The target was a CPXCG motif-containing cysteine-rich protein, or possibly one domain of it: MNELTETIIECPYCGESAEVLINPEDAQQSYIEDCQVCCKPITFVVTEANNGDLSVAVYSENDTY

The starting design was an 80-residue minibinder: GSSSSSGVSDEEVRYLISVADEVIEKLENLVGLHPLFAKVYAPLKFLKELLKTDPSETDVLRIKGTIKKYKKVRKKILGQ

Computed backbone of the complex, before any changes:
Amino acid sequence: MNELTETIIECPYCGESAEVLINPEDAQQSYIEDCQVCCKPITFVVTEANNGDLSVAVYSENDTY
Amino acid sequence: GSSSSSGVSDEEVRYLISVADEVIEKLENLVGLHPLFAKVYAPLKFLKELLKTDPSETDVLRIKGTIKKYKKVRKKILGQ
Repeated sequence: MNELTETIIECPYCGESAEVLINPEDAQQSYIEDCQVCCKPITFVVTEANNGDLSVAVYSENDTY
Repeated sequence: GSSSSSGVSDEEVRYLISVADEVIEKLENLVGLHPLFAKVYAPLKFLKELLKTDPSETDVLRIKGTIKKYKKVRKKILGQ
């Protein structure tokens, strides 16, 4: 069952909170979604822990990750 | 014009515009169902226009990510 996980991130540019969807298919991948407030490209990096939990980190275009 | 040297494939850009058009058409029927569709619809229309006028490598990545978001939202709300 490919269930989506809802999580909250803060835009690295404007600081606004946004709800985002992640799933196991995103694990160990990076992708870009625009902020809904400032329209800047946010880089999402999804990591799967050993127990199967998913984590997401967000970066601006100025960050190195 | 064949003088593009931006490092972005014209073929990929045209493909992404075509995909975006299909998704936008579907979203026009969906935005009234749930706010999440509206949150995908607006940026997708914007990025499609960017690809048509002055595409960059980042713009290509942004629209790919927006299409990916559409698929997730569709799955969450419609179970597809």

The site mixed acidic and hydrophobic residues, mostly on the target's strands, and the binder met it chiefly with helix 3. Binder R62 formed a salt bridge with target D34, binder K68 and K72 with target D26, and binder K76 with target E6. Around these pairs, the helix rested against target L4, L21, Y31, I32 and P41.

All structures here were modelled, and every effect on binding is a prediction, not a measurement. Each trial edited the best binder so far, called the baseline.

## Trial 1: L61->E, V73->A, K76->E

Binder L61 had rested on target I32, V73 had grazed target L21, and K76 had contacted target E6 and L21. Following these edits, predicted affinity fell sharply from the baseline. No reliable pose emerged. Placing glutamate opposite target E6 may have turned attraction into repulsion, although the other edits could share the blame.

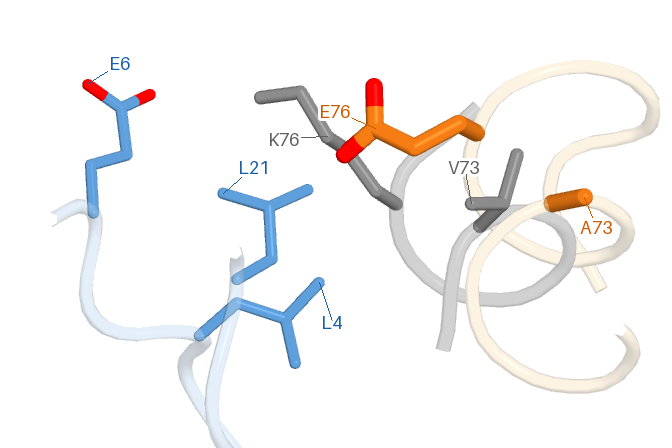
Binder K76->E and V73->A near target L4, E6 and L21, with old side chains gray, new ones orange and target residues blue. Throughout, dashed lines are the polar contacts of just the one model drawn; the text follows the consensus of the predictions, so the two can differ.

## Trial 2: K39->S, R62->V, K72->W

Binder K39 had hydrogen-bonded to target Q36, while R62 and K72 had paired with target D34 and D26. With these edits, the modelled binder appeared to bind far less tightly. It could not be placed with confidence, plausibly because two salt bridges were removed at once.

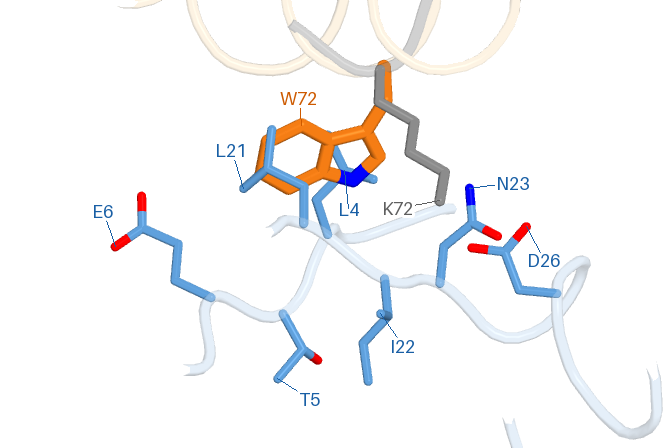
Binder K72->W, laid onto the earlier pose, near target L4, L21 and D26.

## Trial 3: V23->I

Binder V23, in helix 1, had no lasting contact with the target. For this variant, binding was expected to be on par with the baseline's. Isoleucine made no stable contact either, so its extra carbon probably had little to act on. The edit was not kept.

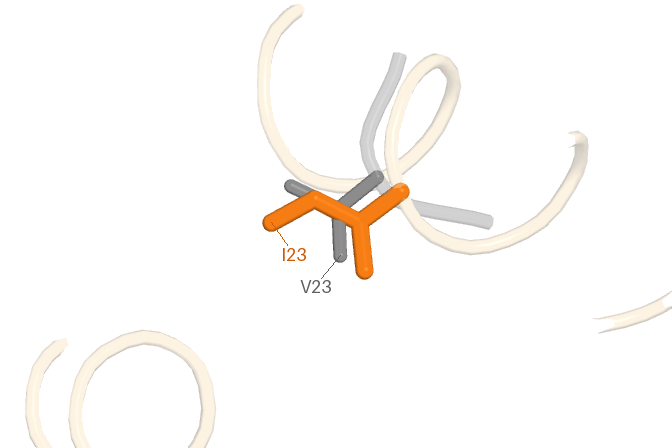
Binder V23->I, with no target residue close enough to draw.

## Trial 4: K39->N, P43->R, K75->L

In helix 2, binder K39 had hydrogen-bonded to target Q36, and P43 had no regular partner. In helix 3, K75 had touched target L4 and hydrogen-bonded to the backbone of target N2. The edits were predicted to render the binder more potent at binding, and all three entered the baseline.

Binder R43 now formed a salt bridge with target D34 and lay against target C39. L75 nestled against target N2 and L4, while N39 only brushed target Q36. Another positive charge at an acid and a nonpolar contact with leucine both make chemical sense, but neither was tested alone.

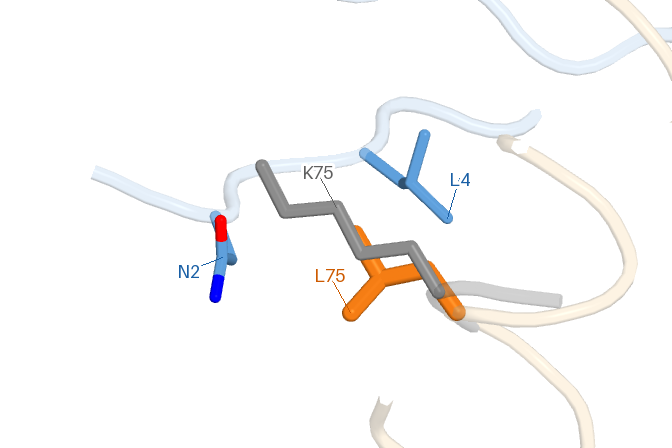
Binder K75->L beside target N2 and L4.

## Trial 5: R43->K, L61->M, K69->M

Binder R43 had engaged target D34 and C39, L61 target I32, and K69 target E33. The predicted verdict on binding: much worsened.

The pose shifted. Binder K43 kept the salt bridge but lost the packing, and M69 only skimmed target E33, D34 and Q36. M61 spread over target S30, Y31 and I32, while binder R62 left target P41 and binder K72 left target L4. The new contacts apparently did not make up for those lost.

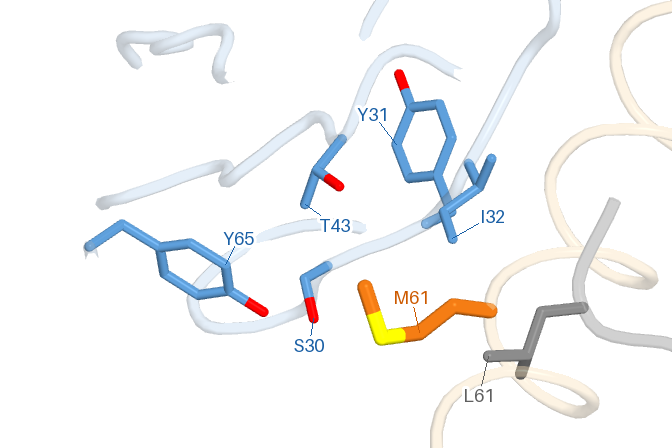
Binder L61->M near target S30, Y31 and I32.

## Trial 6: K64->Q

Binder K64 lay in helix 3 but had no consistent target partner. Following the edit, predicted affinity was maintained, and the baseline stood. Glutamine found no partner either, suggesting that a positive charge on this helix matters mainly where it reaches the target.

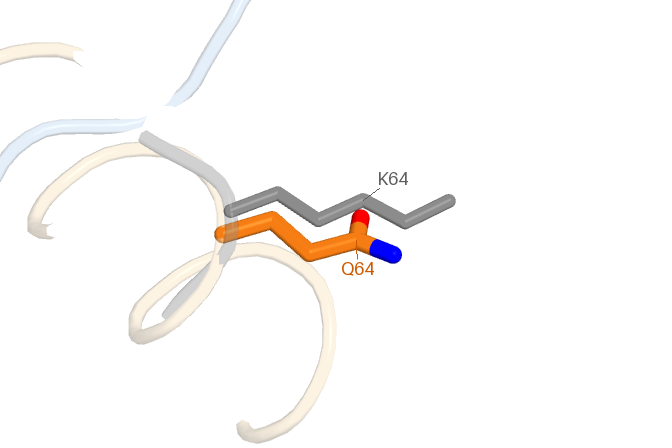
Binder K64->Q, with no target residue within drawing range.

## Trial 7: E11->A

Binder E11, in helix 1, had no stable hold on the target. With alanine there, the modelled binder appeared to bind about as tightly, and the edit was set aside. A11 also stayed off the interface, so the deleted charge was probably too remote to matter.

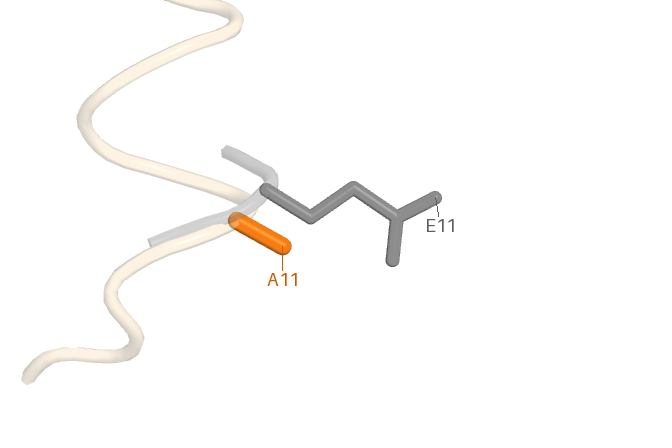
Binder E11->A, with no target residue near enough to show.

## Trial 8: K68->Y, K72->L, K76->H

Binder K68 and K72 had shared target D26, and K76 had paired with target E6. For this variant, binding was expected to be far weaker than the baseline's.

Binder Y68 hydrogen-bonded to target N23 and D26, L72 touched target L4, L21 and N23, and H76 rested on target L21. All three original salt bridges were gone, although binder K69 gained one with target E33. Largely neutral side chains seemed poor substitutes along this acidic stretch.

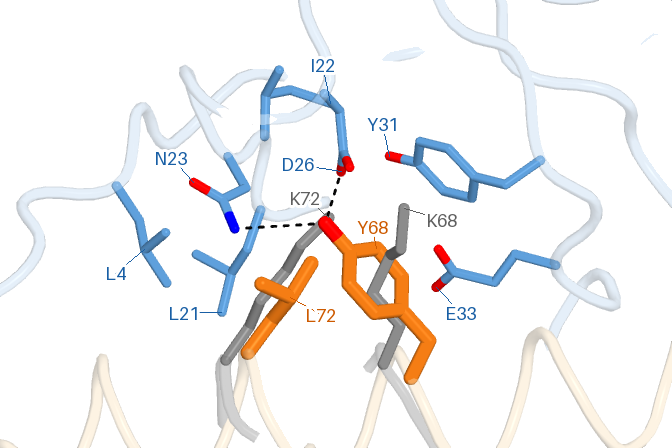
Binder K72->L and K68->Y near target L4, L21, N23 and D26.

## Trial 9: R62->D

Binder R62 had lain against target I32 and P41 while pairing with target D34. This edit was predicted to render the binder far less potent at binding than the baseline. No dependable pose was found. Aspartate is probably too short to reproduce the packing, and its charge would repel target D34.

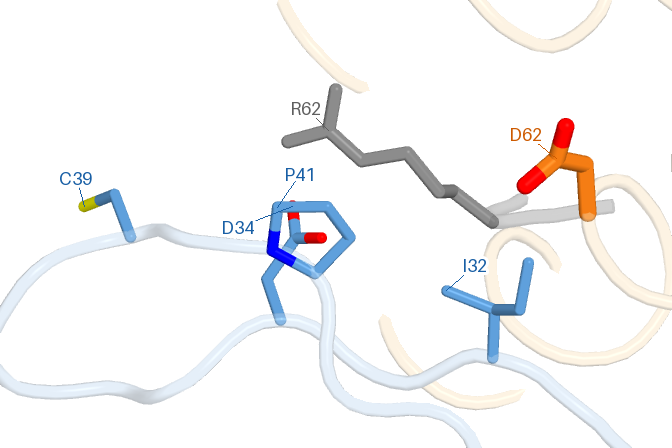
Binder R62->D near target I32, D34, C39 and P41.

## Trial 10: K68->F

Binder K68 had paired with target D26, hydrogen-bonded to target Q29 and leaned on target Y31. The computed verdict on binding: greatly worsened.

F68 still touched target D26 and Y31 but made neither polar interaction. The binder shifted, and its R43 lost its packing against target D34 and C39. The position likely needs lysine's charged tip as well as its hydrocarbon stem.

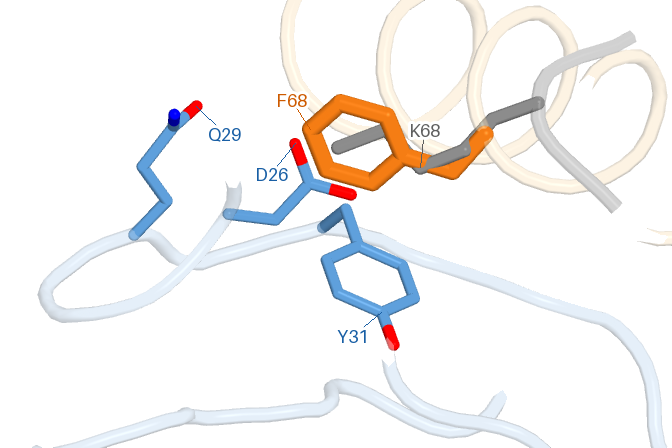
Binder K68->F beside target D26, Q29 and Y31.

## Trial 11: R62->N, K72->F, V73->F

Binder R62 and K72 had formed salt bridges with target D34 and D26, and V73 had just reached target L21. Following the edits, predicted affinity dropped far below the baseline's.

In an altered pose, binder N62 retained only target I32, F72 met target E19 and L21, and F73 had no lasting contact. Losing both charge pairs was a likely cause, though the edits' effects could not be separated.

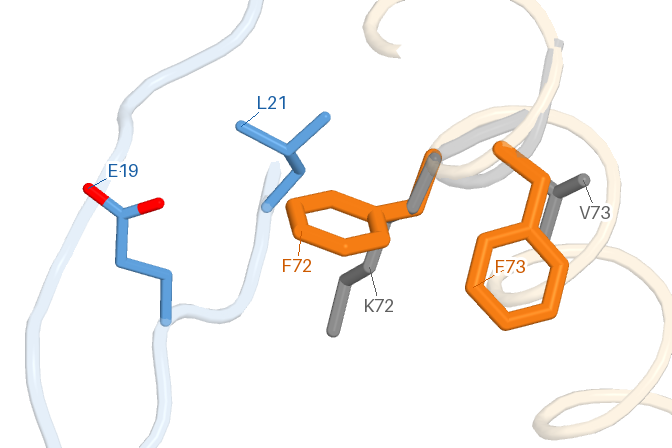
Binder K72->F and V73->F near target E19 and L21, with the old binder laid onto the new pose.

## Trial 12: L47->R

Binder L47, in helix 2, had only grazed target D34. With arginine there, the modelled binder appeared to bind less tightly.

R47 likewise made only glancing contact. Meanwhile, binder R62 lost its salt bridge with target D34, and binder R43 lost its packing. A third arginine may have crowded the two already serving that acid.

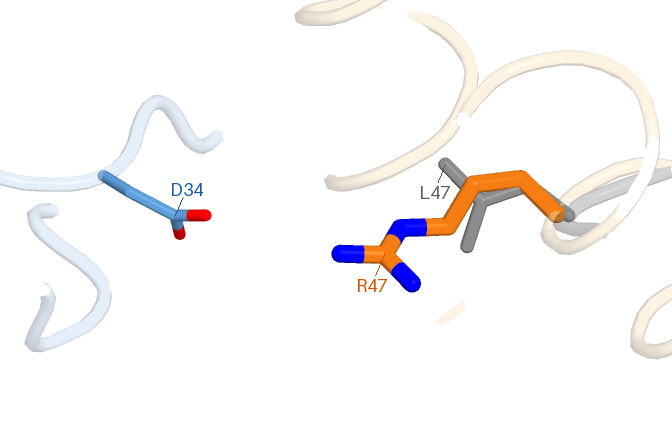
Binder L47->R near target D34, with the old binder laid onto the new pose.

## Trial 13: S4->N

Binder S4, in the N-terminal loop, had no persistent target contact. For this variant, binding was expected to be stronger than the baseline's, and the edit was carried forward. N4 gained no partner, and binder K72 lost its hydrogen bond to target Y31, so the contacts did not explain the gain.

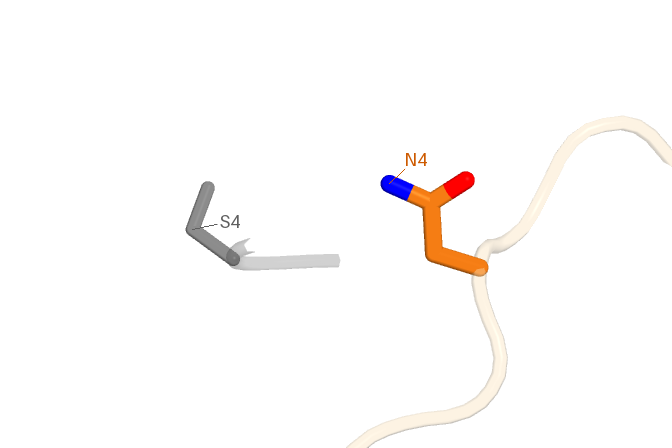
Binder S4->N, with the old binder laid onto the new pose and no target residue nearby.

## Trial 14: G1->S

G1, at the tip of the same binder loop, also lacked a regular target partner. The edit was predicted to render the binder more potent at binding, and it joined the baseline. Serine formed no stable contact, again leaving the reason unclear.

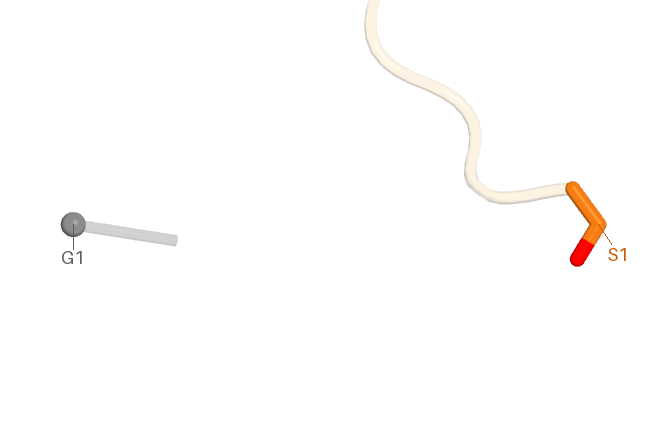
Binder G1->S, with the old binder laid onto the new pose and no target residue in range.

## Trial 15: N39->M, L47->R, L75->F

Binder N39 and L47 had brushed target Q36 and D34, respectively, and L75 had rested on target N2 and L4. The predicted verdict on binding: severely worsened. No trustworthy pose remained. L47->R had already been unfavorable alone and may have contributed, while the parts played by methionine and the bulkier phenylalanine were unresolved.

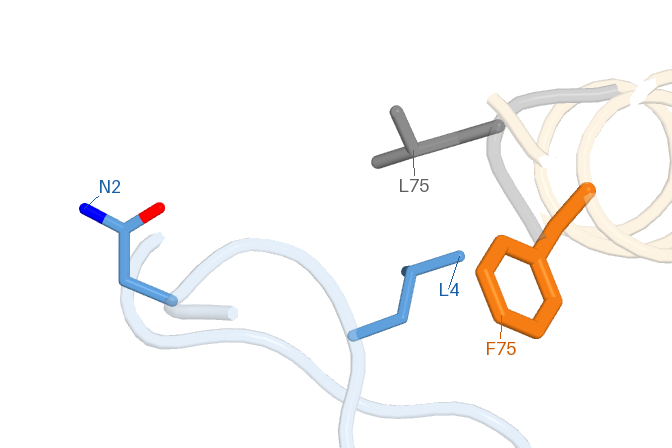
Binder L75->F beside target N2 and L4.

## Trial 16: R43->L, R62->F, V73->L

Binder R43 and R62 had both paired with target D34, and V73 had lightly touched target L21. Following the edits, predicted affinity decreased steeply from the baseline. The binder had no convincing placement, probably because hydrophobic replacements could not complement target D34 as the arginines had.

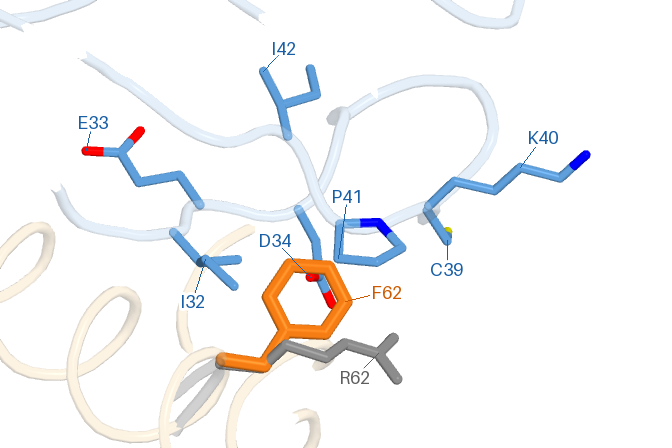
Binder R62->F, laid onto the earlier pose, near target I32, D34, C39 and P41.

## The resulting design

The best design carried G1->S, S4->N, K39->N, P43->R and K75->L: SSSNSSGVSDEEVRYLISVADEVIEKLENLVGLHPLFANVYARLKFLKELLKTDPSETDVLRIKGTIKKYKKVRLKILGQ

It was predicted to bind far better than the starting design, and its interface was modelled with confidence.

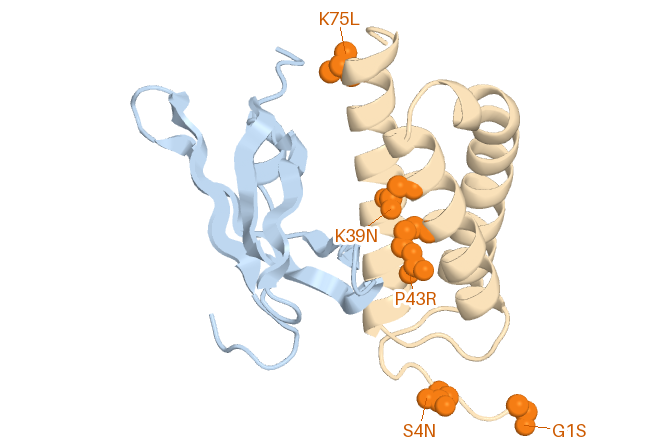
The final complex, with the target pale blue, the binder pale orange and side chains that differ from the start as orange spheres.

The predictions favored long, positively charged side chains that reach the target's acids while lying across its hydrophobic residues. Single edits gave the clearest support for binder R62, at target D34, I32 and P41, and binder K68, at target D26 and Y31. Combined edits also pointed to binder R43 at target D34, K72 at target D26 and L21, and K76 at target E6. Uncharged packing came from binder L61 on target I32, L75 on target N2 and L4, and T58 on target P41.

The predictions disfavored acidic residues facing the target's acids, aromatic or aliphatic replacements for the residues forming salt bridges, and an extra arginine at binder position 47. Away from the interface, edits were neutral or, in the N-terminal loop, helpful for unexplained reasons. Above all, the favored designs kept arginines at target D34 and lysines at target D26 and E6, with modest hydrophobic side chains alongside.